# Reading the interface between a nanobody and a Helicobacter Bro-N protein

Target, a Bro-N domain-containing protein from Helicobacter: MQLQVFNHKDLGQVRVIGDNENPLFCLRDICEVLEIGNVSDVKNAINREFEGGVDLIYPIQDSLGRTQQATFITEPQLYFVLMRSDKPKAKPFRQWVVNEVLPSC

Starting nanobody: QVQLVESGGGLVQAGGSLRLSCVVSGSYSRILVLGWYRQAPGKQRELVAAIILDRHIMYVDSVKGRFTISKDNAKKTVYLQMNSLKPEDTADYFCNLQALSGDDDDVWGQGTQVTVSS

Predicted structure:
Amino acid sequence: MQLQVFNHKDLGQVRVIGDNENPLFCLRDICEVLEIGNVSDVKNAINREFEGGVDLIYPIQDSLGRTQQATFITEPQLYFVLMRSDKPKAKPFRQWVVNEVLPSC
Amino acid sequence: QVQLVESGGGLVQAGGSLRLSCVVSGSYSRILVLGWYRQAPGKQRELVAAIILDRHIMYVDSVKGRFTISKDNAKKTVYLQMNSLKPEDTADYFCNLQALSGDDDDVWGQGTQVTVSS
Repeated sequence: MQLQVFNHKDLGQVRVIGDNENPLFCLRDICEVLEIGNVSDVKNAINREFEGGVDLIYPIQDSLGRTQQATFITEPQLYFVLMRSDKPKAKPFRQWVVNEVLPSC
Repeated sequence: QVQLVESGGGLVQAGGSLRLSCVVSGSYSRILVLGWYRQAPGKQRELVAAIILDRHIMYVDSVKGRFTISKDNAKKTVYLQMNSLKPEDTADYFCNLQALSGDDDDVWGQGTQVTVSS
């Protein structure tokens, strides 16, 4: 799977692997956009709701070219996170993903 | 363009049952999330149950085993069956639709009141 990086001037960056039928979103990037400091709480919420939980870990390269292990979540898991969030960026992020990110995959 | 109309609320004694309905009308592309929220007096609106991508059904912990969300595509209606009702379930219940892009990509109904007496 090839990594795609999407940038939004106001929301920030999201890394995506897979395709528009089965996209996977970097969880840390989502938490950064939403200003969620505790990524583990988000993982725990997903694990409680989704059978199989959050177990998609893929190597990606950081800005320095070093390989890092990153957790990825599915599209239903992303919408689960966004619909529960009271953060002001949750709605514009969903709109950006649906209207621009996914069609470009 | 998209309108949501809730019905089925009312007064019920603890332990009783109610079935809420939400009729979806108008034109929309694809539904991402269709669900129920509630708001008790003086509290923030909270999620109750939702259907994500027409596949994944979720409930808040306090209603698991008592409430059931379902949908009838032919009638464009989403339901919330509420069993074993408790006074803590007293709230205004709102239907919410999140769809793909368009003018109405996050739509709320006007709500229906549920009051559970002890």

The site is mostly helical. The target offers a largely nonpolar patch (Pro76, Tyr79, Phe80, Leu82, Met83, Val98), acidic Glu49 and Glu75, and basic Lys91 and Arg94. Numbering runs sequentially along each chain, without an antibody scheme.

Every structure and binding effect here comes from computation, with nothing measured. Each variant makes one swap in the nanobody and is compared with the reference, the best design up to that point.

## The polar contacts

Problem: Nanobody His56, in CDR2, hydrogen-bonds to target Glu49 and lies against both it and Phe50. Suppose we swap histidine 56 to tyrosine. Would binding be poorer?

Solution: Yes, it is predicted to be poorer. The variant cannot be placed reliably on the target, so its contacts offer no explanation.

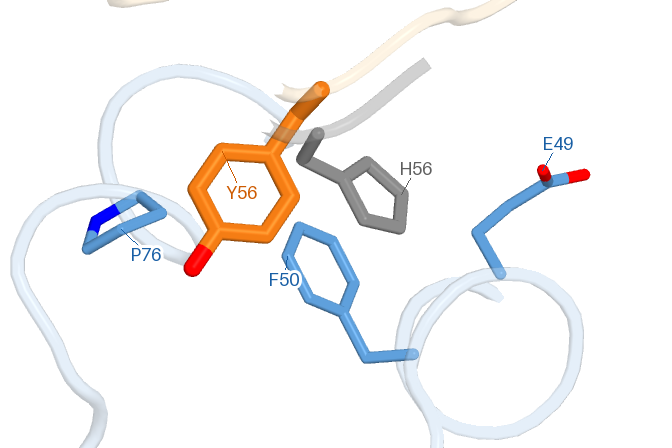
Histidine 56 to tyrosine near Glu49, Phe50 and Pro76, with the old side chain gray, the new one orange and target residues blue. Dashes in these pictures mark polar contacts in a single prediction; a bond that most other predictions lack is treated as absent in the text.

Problem: Nanobody Asp106, in CDR3, rests against target Lys91 and forms a salt bridge with it. What verdict describes the effect of aspartate 106 to leucine?

Solution: Decline, the prediction says. Again no dependable binding arrangement emerges. Leucine cannot pair with a positive charge, which may be the cause.

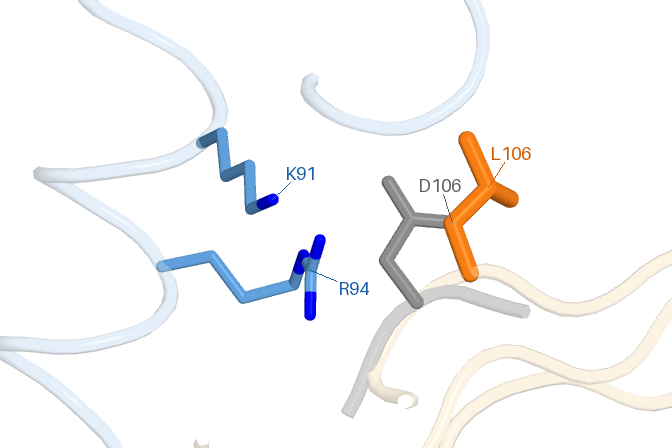
Aspartate 106 to leucine, with target Lys91 and Arg94.

## CDR2 and CDR3 along the helices

Problem: Nanobody Arg55, in CDR2, only grazes target Pro76. What does arginine 55 to threonine do to affinity?

Solution: It raises predicted affinity greatly, and this variant becomes the reference. Threonine also just grazes Pro76, and nanobody Gln98 loses its hydrogen bond to target Arg94, so the contacts do not explain the gain. Perhaps a shorter, uncharged side chain suits the loop.

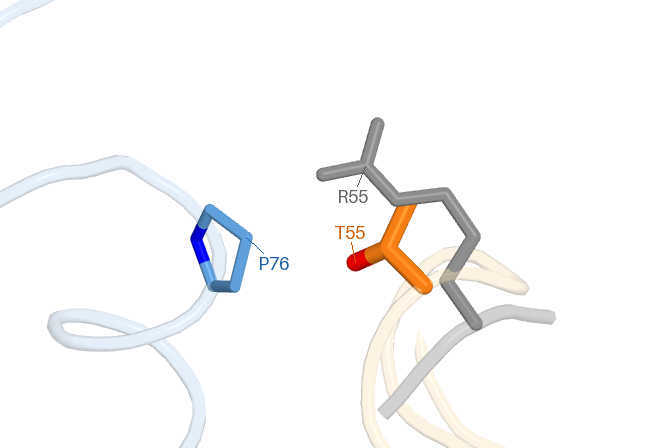
Arginine 55 to threonine beside target Pro76.

Problem: Nanobody Gln98, in CDR3, now simply leans on target Arg94. Does glutamine 98 to tryptophan reduce affinity?

Solution: No, predicted affinity increases, and the new reference carries both Thr55 and Trp98. Tryptophan keeps the Arg94 contact and reaches target Tyr79, Leu82 and Met83, probably covering nonpolar surface that glutamine left open. Nanobody Asp106 also gains a salt bridge to Arg94.

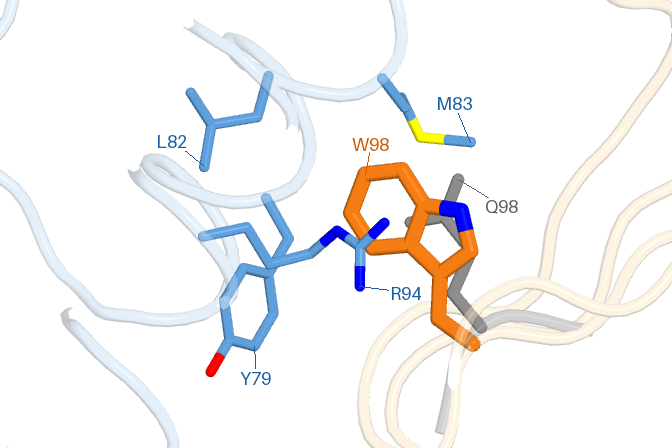
Glutamine 98 to tryptophan among target Tyr79, Leu82, Met83 and Arg94.

Problem: Nanobody Leu53, in CDR2, sits against target Glu75, Pro76 and Tyr79. Is leucine 53 to phenylalanine a gain-of-affinity swap?

Solution: No, it sharply reduces predicted affinity. Phenylalanine touches the same three residues, and nanobody Met58 adds a contact with target Met83. No lost contact accounts for the drop, though a rigid ring may fit this spot poorly.

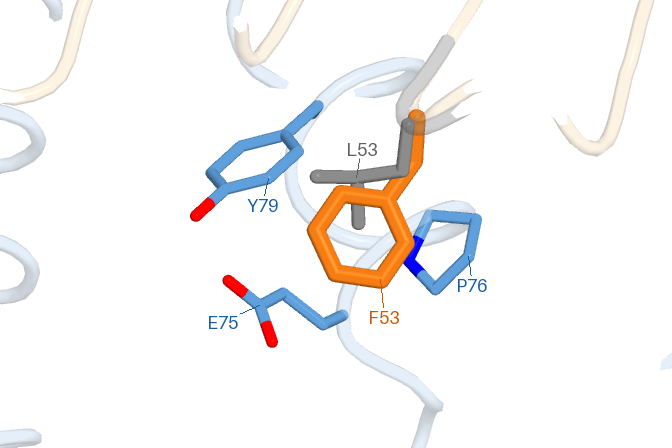
Leucine 53 to phenylalanine against target Glu75, Pro76 and Tyr79.

Problem: In the current reference, nanobody His56 still touches target Phe50 and hydrogen-bonds to Glu49. Suppose histidine 56 to tyrosine is made in this background. Would it be a poorer binder?

Solution: Yes, a poorer one in the model. This time the contacts can be read: tyrosine keeps Phe50 but loses Glu49 entirely. Histidine's compact ring probably positions a hydrogen-bond donor where the longer tyrosine cannot.

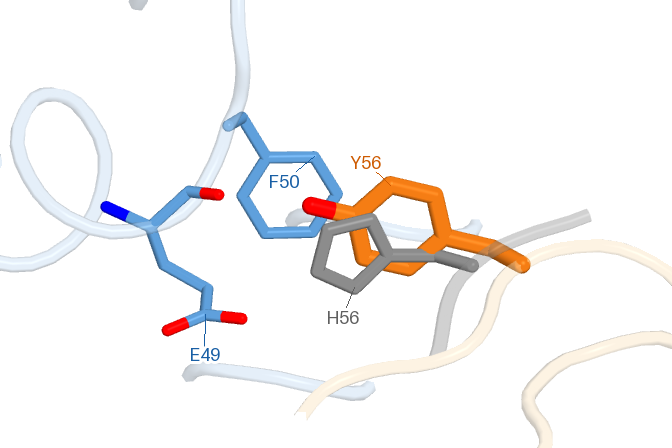
Histidine 56 to tyrosine, with target Glu49 and Phe50.

Problem: Return to nanobody Leu53, lying on target Glu75, Pro76 and Tyr79. What follows from leucine 53 to tyrosine?

Solution: Decline, and a steep one by prediction. Tyrosine keeps all three neighbors and even adds a hydrogen bond to Glu75. Both aromatic swaps fare badly, suggesting that shape matters more here than an extra polar bond.

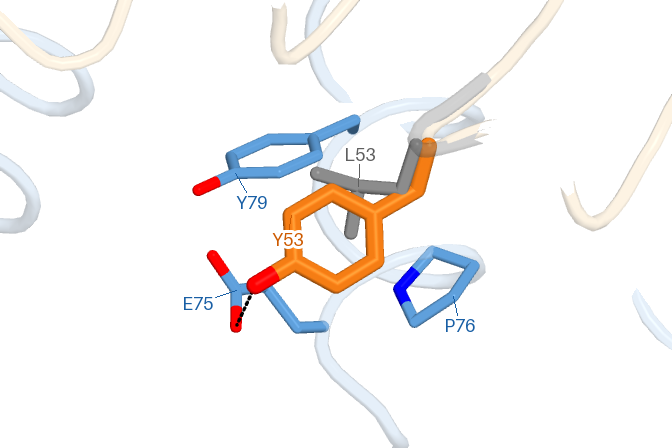
Leucine 53 to tyrosine against target Glu75, Pro76 and Tyr79.

Problem: Nanobody Trp98 spans target Tyr79, Leu82, Met83 and Arg94. What does tryptophan 98 to phenylalanine do to affinity?

Solution: It lowers computed affinity greatly. Of those four contacts only Arg94 survives, and nanobody Asp105 no longer presses against target Gln95. A single ring seems too small to reach the nonpolar patch.

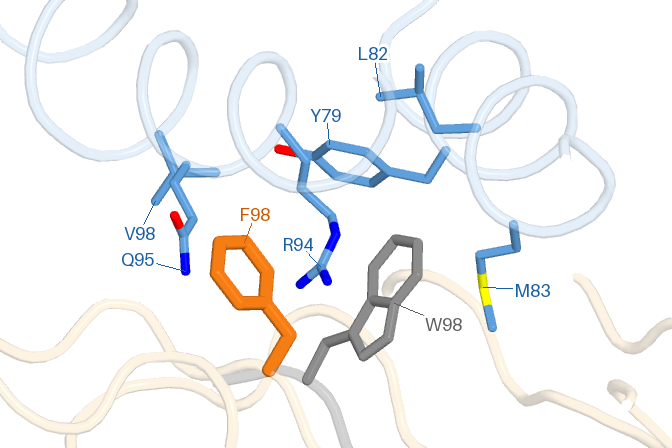
Tryptophan 98 to phenylalanine, with target Tyr79, Leu82, Met83, Arg94, Gln95 and Val98.

## The rim

Problem: Nanobody Tyr59, in CDR2, only brushes target Glu49. Does tyrosine 59 to glutamine reduce affinity?

Solution: No, predicted affinity seems steady, and the reference keeps tyrosine. Glutamine makes no lasting target contact, and nanobody Asp105 loses its packing on target Gln95. The tyrosine probably contributes little to the interface.

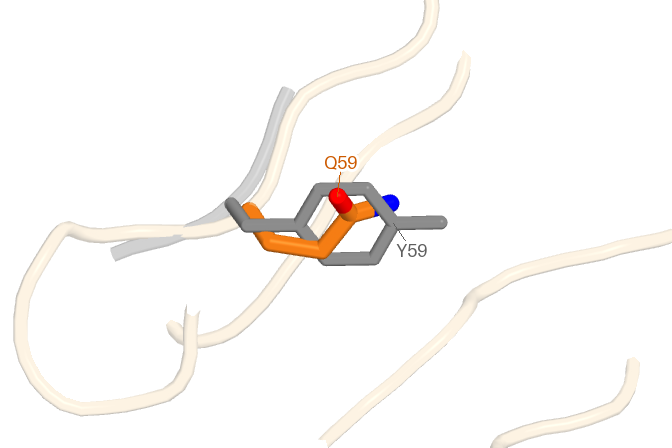
Tyrosine 59 to glutamine, with no target residue near enough to draw.

Problem: Nanobody Asp106 now rests on target Lys91 and forms salt bridges with both Lys91 and Arg94. Is aspartate 106 to glutamate a gain-of-affinity swap?

Solution: No, modelled affinity is about unchanged, and aspartate stays. Glutamate loses Lys91 but keeps the bridge to Arg94. Retaining a negative charge beside these basic residues may be enough.

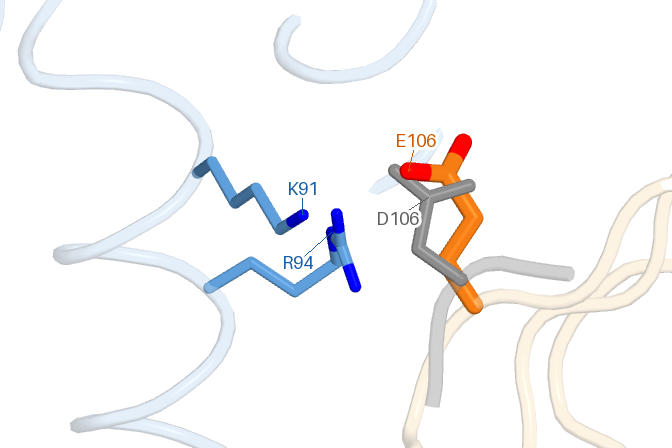
Aspartate 106 to glutamate, with target Lys91 and Arg94.

## Around target Tyr79 and Met83

Problem: Nanobody Ile52, in CDR2, nestles among target Pro76, Tyr79, Phe80 and Met83. Suppose we swap isoleucine 52 to leucine. Would binding be poorer?

Solution: No, it is predicted to be about as good, and isoleucine stays. Leucine gives up Tyr79 but holds the other three. Nanobody Val33 and Ala50 lose touch with Met83, and Asp105 loses its packing on target Gln95. An equally large nonpolar side chain apparently serves despite these shifts.

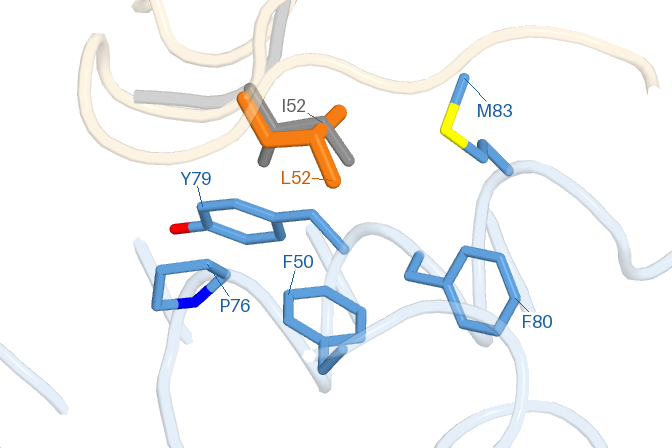
Isoleucine 52 to leucine, with target Phe50, Pro76, Tyr79, Phe80 and Met83.

Problem: Start again from nanobody Ile52 and the same four target neighbors. What verdict sums up isoleucine 52 to valine?

Solution: Decline, as computed. Valine, one carbon smaller, keeps Pro76 and Tyr79 but loses Phe80 and Met83. Nanobody Met58 picks up Met83, and Asp105 gains a backbone hydrogen bond to target Arg94, but these seemingly cannot offset the missing bulk.

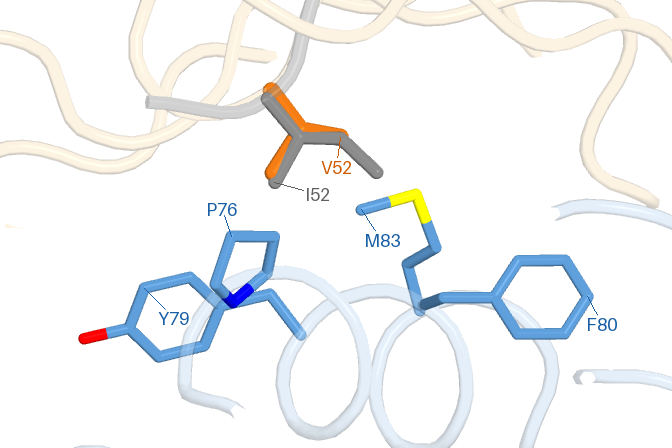
Isoleucine 52 to valine among target Pro76, Tyr79, Phe80 and Met83.

Problem: Consider nanobody Trp98 again, touching target Tyr79, Leu82, Met83 and Arg94. What does tryptophan 98 to tyrosine do to affinity?

Solution: It lowers predicted affinity. Tyrosine lies against Arg94 and hydrogen-bonds to it but misses the other three, while nanobody Asp106 loses its bridge to target Lys91. Of the four residues seen here, only tryptophan reaches the nonpolar patch, which likely explains its advantage.

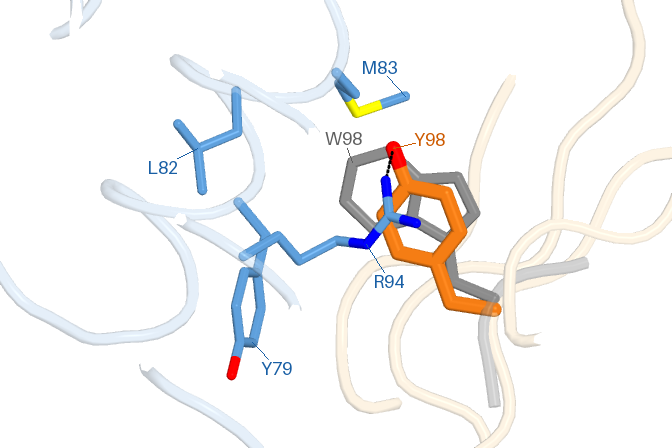
Tryptophan 98 to tyrosine, with target Tyr79, Leu82, Met83 and Arg94.

Problem: Nanobody Leu32, in CDR1, touches target Tyr79 and Val98. Does leucine 32 to valine reduce affinity?

Solution: Yes, affinity seems to decrease in the model. Valine keeps only Tyr79, although nanobody Met58 gains a contact with target Met83. Leucine's length is probably needed to span both residues.

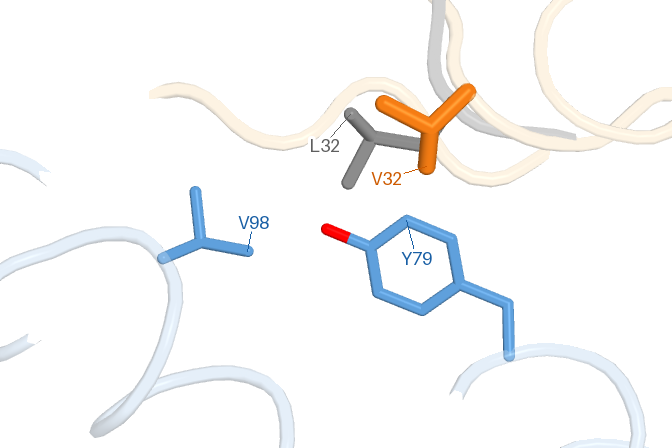
Leucine 32 to valine, with target Tyr79 and Val98.

## The CDR3 and CDR2 edges

Problem: Nanobody Ser101, in CDR3, scarcely meets target Asn99. Is serine 101 to asparagine a gain-of-affinity swap?

Solution: No, predicted affinity is essentially unchanged, and serine stays. Asparagine's contact is just as faint, so there is presumably little to gain or lose.

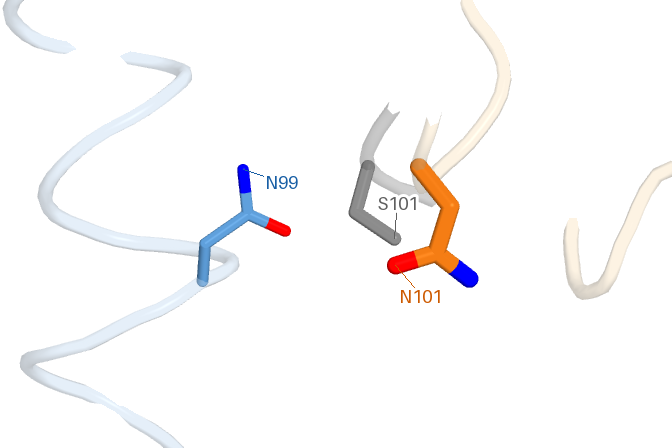
Serine 101 to asparagine near target Asn99.

Problem: Nanobody Asp106 still pairs with target Lys91 and Arg94. Suppose we swap aspartate 106 to tryptophan. Would binding be poorer?

Solution: Yes, it is predicted to be far poorer. The new ring lies on target Met83 and Arg94, and both of this position's salt bridges vanish. Nanobody Trp98 loses Met83, while Asp105 abandons target Gln95 for a bridge to Lys91. Alongside the leucine and glutamate variants, this suggests that the position needs an acid, and that bulk here disturbs its neighbors.

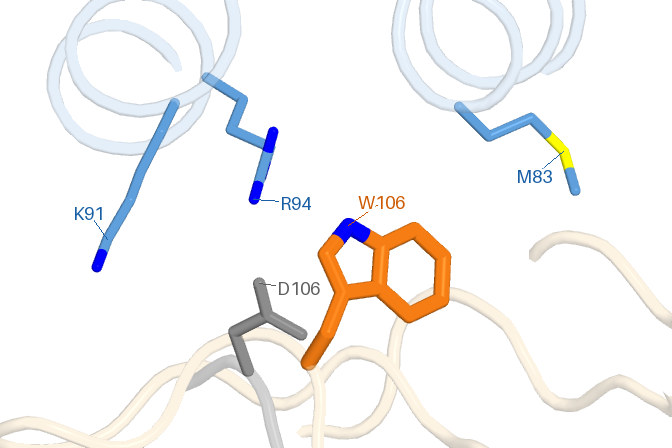
Aspartate 106 to tryptophan, with target Met83, Lys91 and Arg94.

Problem: Nanobody Tyr59 has only its glancing contact with target Glu49. What is the effect of tyrosine 59 to leucine?

Solution: Negligible, by prediction, so the reference stands. Leucine likewise skims Glu49. Aromatic, polar and aliphatic side chains perform similarly here, probably because they hardly meet the target.

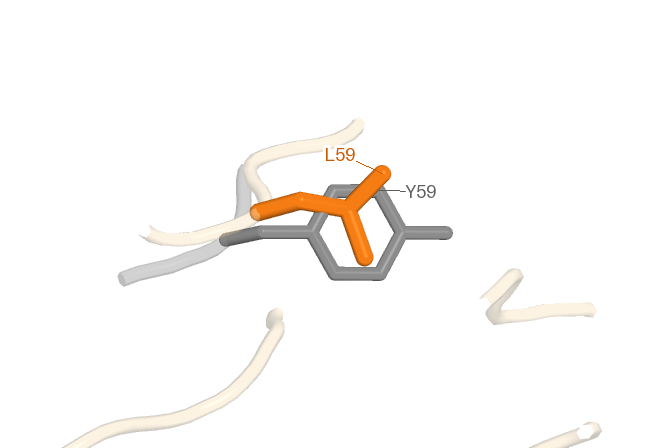
Tyrosine 59 to leucine, with no target residue near enough to draw.

## What this target wants

The best design carries two swaps, arginine 55 to threonine and glutamine 98 to tryptophan. It is predicted to bind far better than the start, with a confidently modelled interface.

Final nanobody: QVQLVESGGGLVQAGGSLRLSCVVSGSYSRILVLGWYRQAPGKQRELVAAIILDTHIMYVDSVKGRFTISKDNAKKTVYLQMNSLKPEDTADYFCNLWALSGDDDDVWGQGTQVTVSS

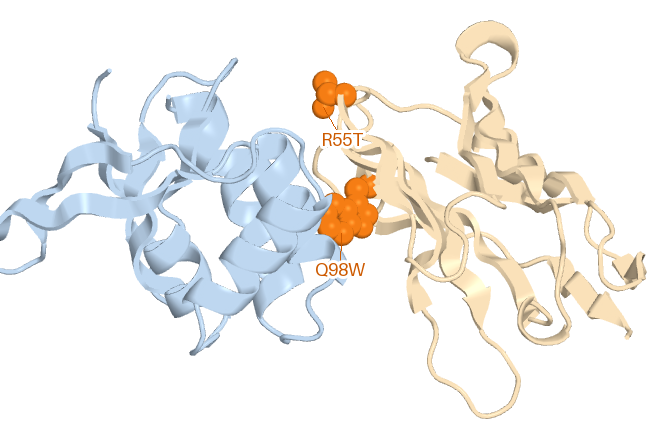
The final complex, with the target pale blue, the nanobody pale orange and the changed side chains as orange spheres.

The predictions favor broad nonpolar coverage of the target's helices. That means tryptophan at nanobody position 98 to reach target Tyr79, Leu82 and Met83, isoleucine or leucine at 52 to reach Phe80 and Met83, leucine at 32 to span Tyr79 and Val98, and leucine at 53 against Pro76 and Tyr79.

Around this core, they favor histidine at nanobody position 56 for target Glu49 and an acid at 106 facing target Lys91 and Arg94. Threonine is strongly preferred to arginine at 55, for reasons the contacts leave open. Nanobody positions 59 and 101 tolerate the swaps tried.

In the nanobody, the predictions argue against aromatic rings at 53, tyrosine at 56, single rings at 98, shrinking 32 or 52 to valine, and trading the charge at 106 for nonpolar bulk.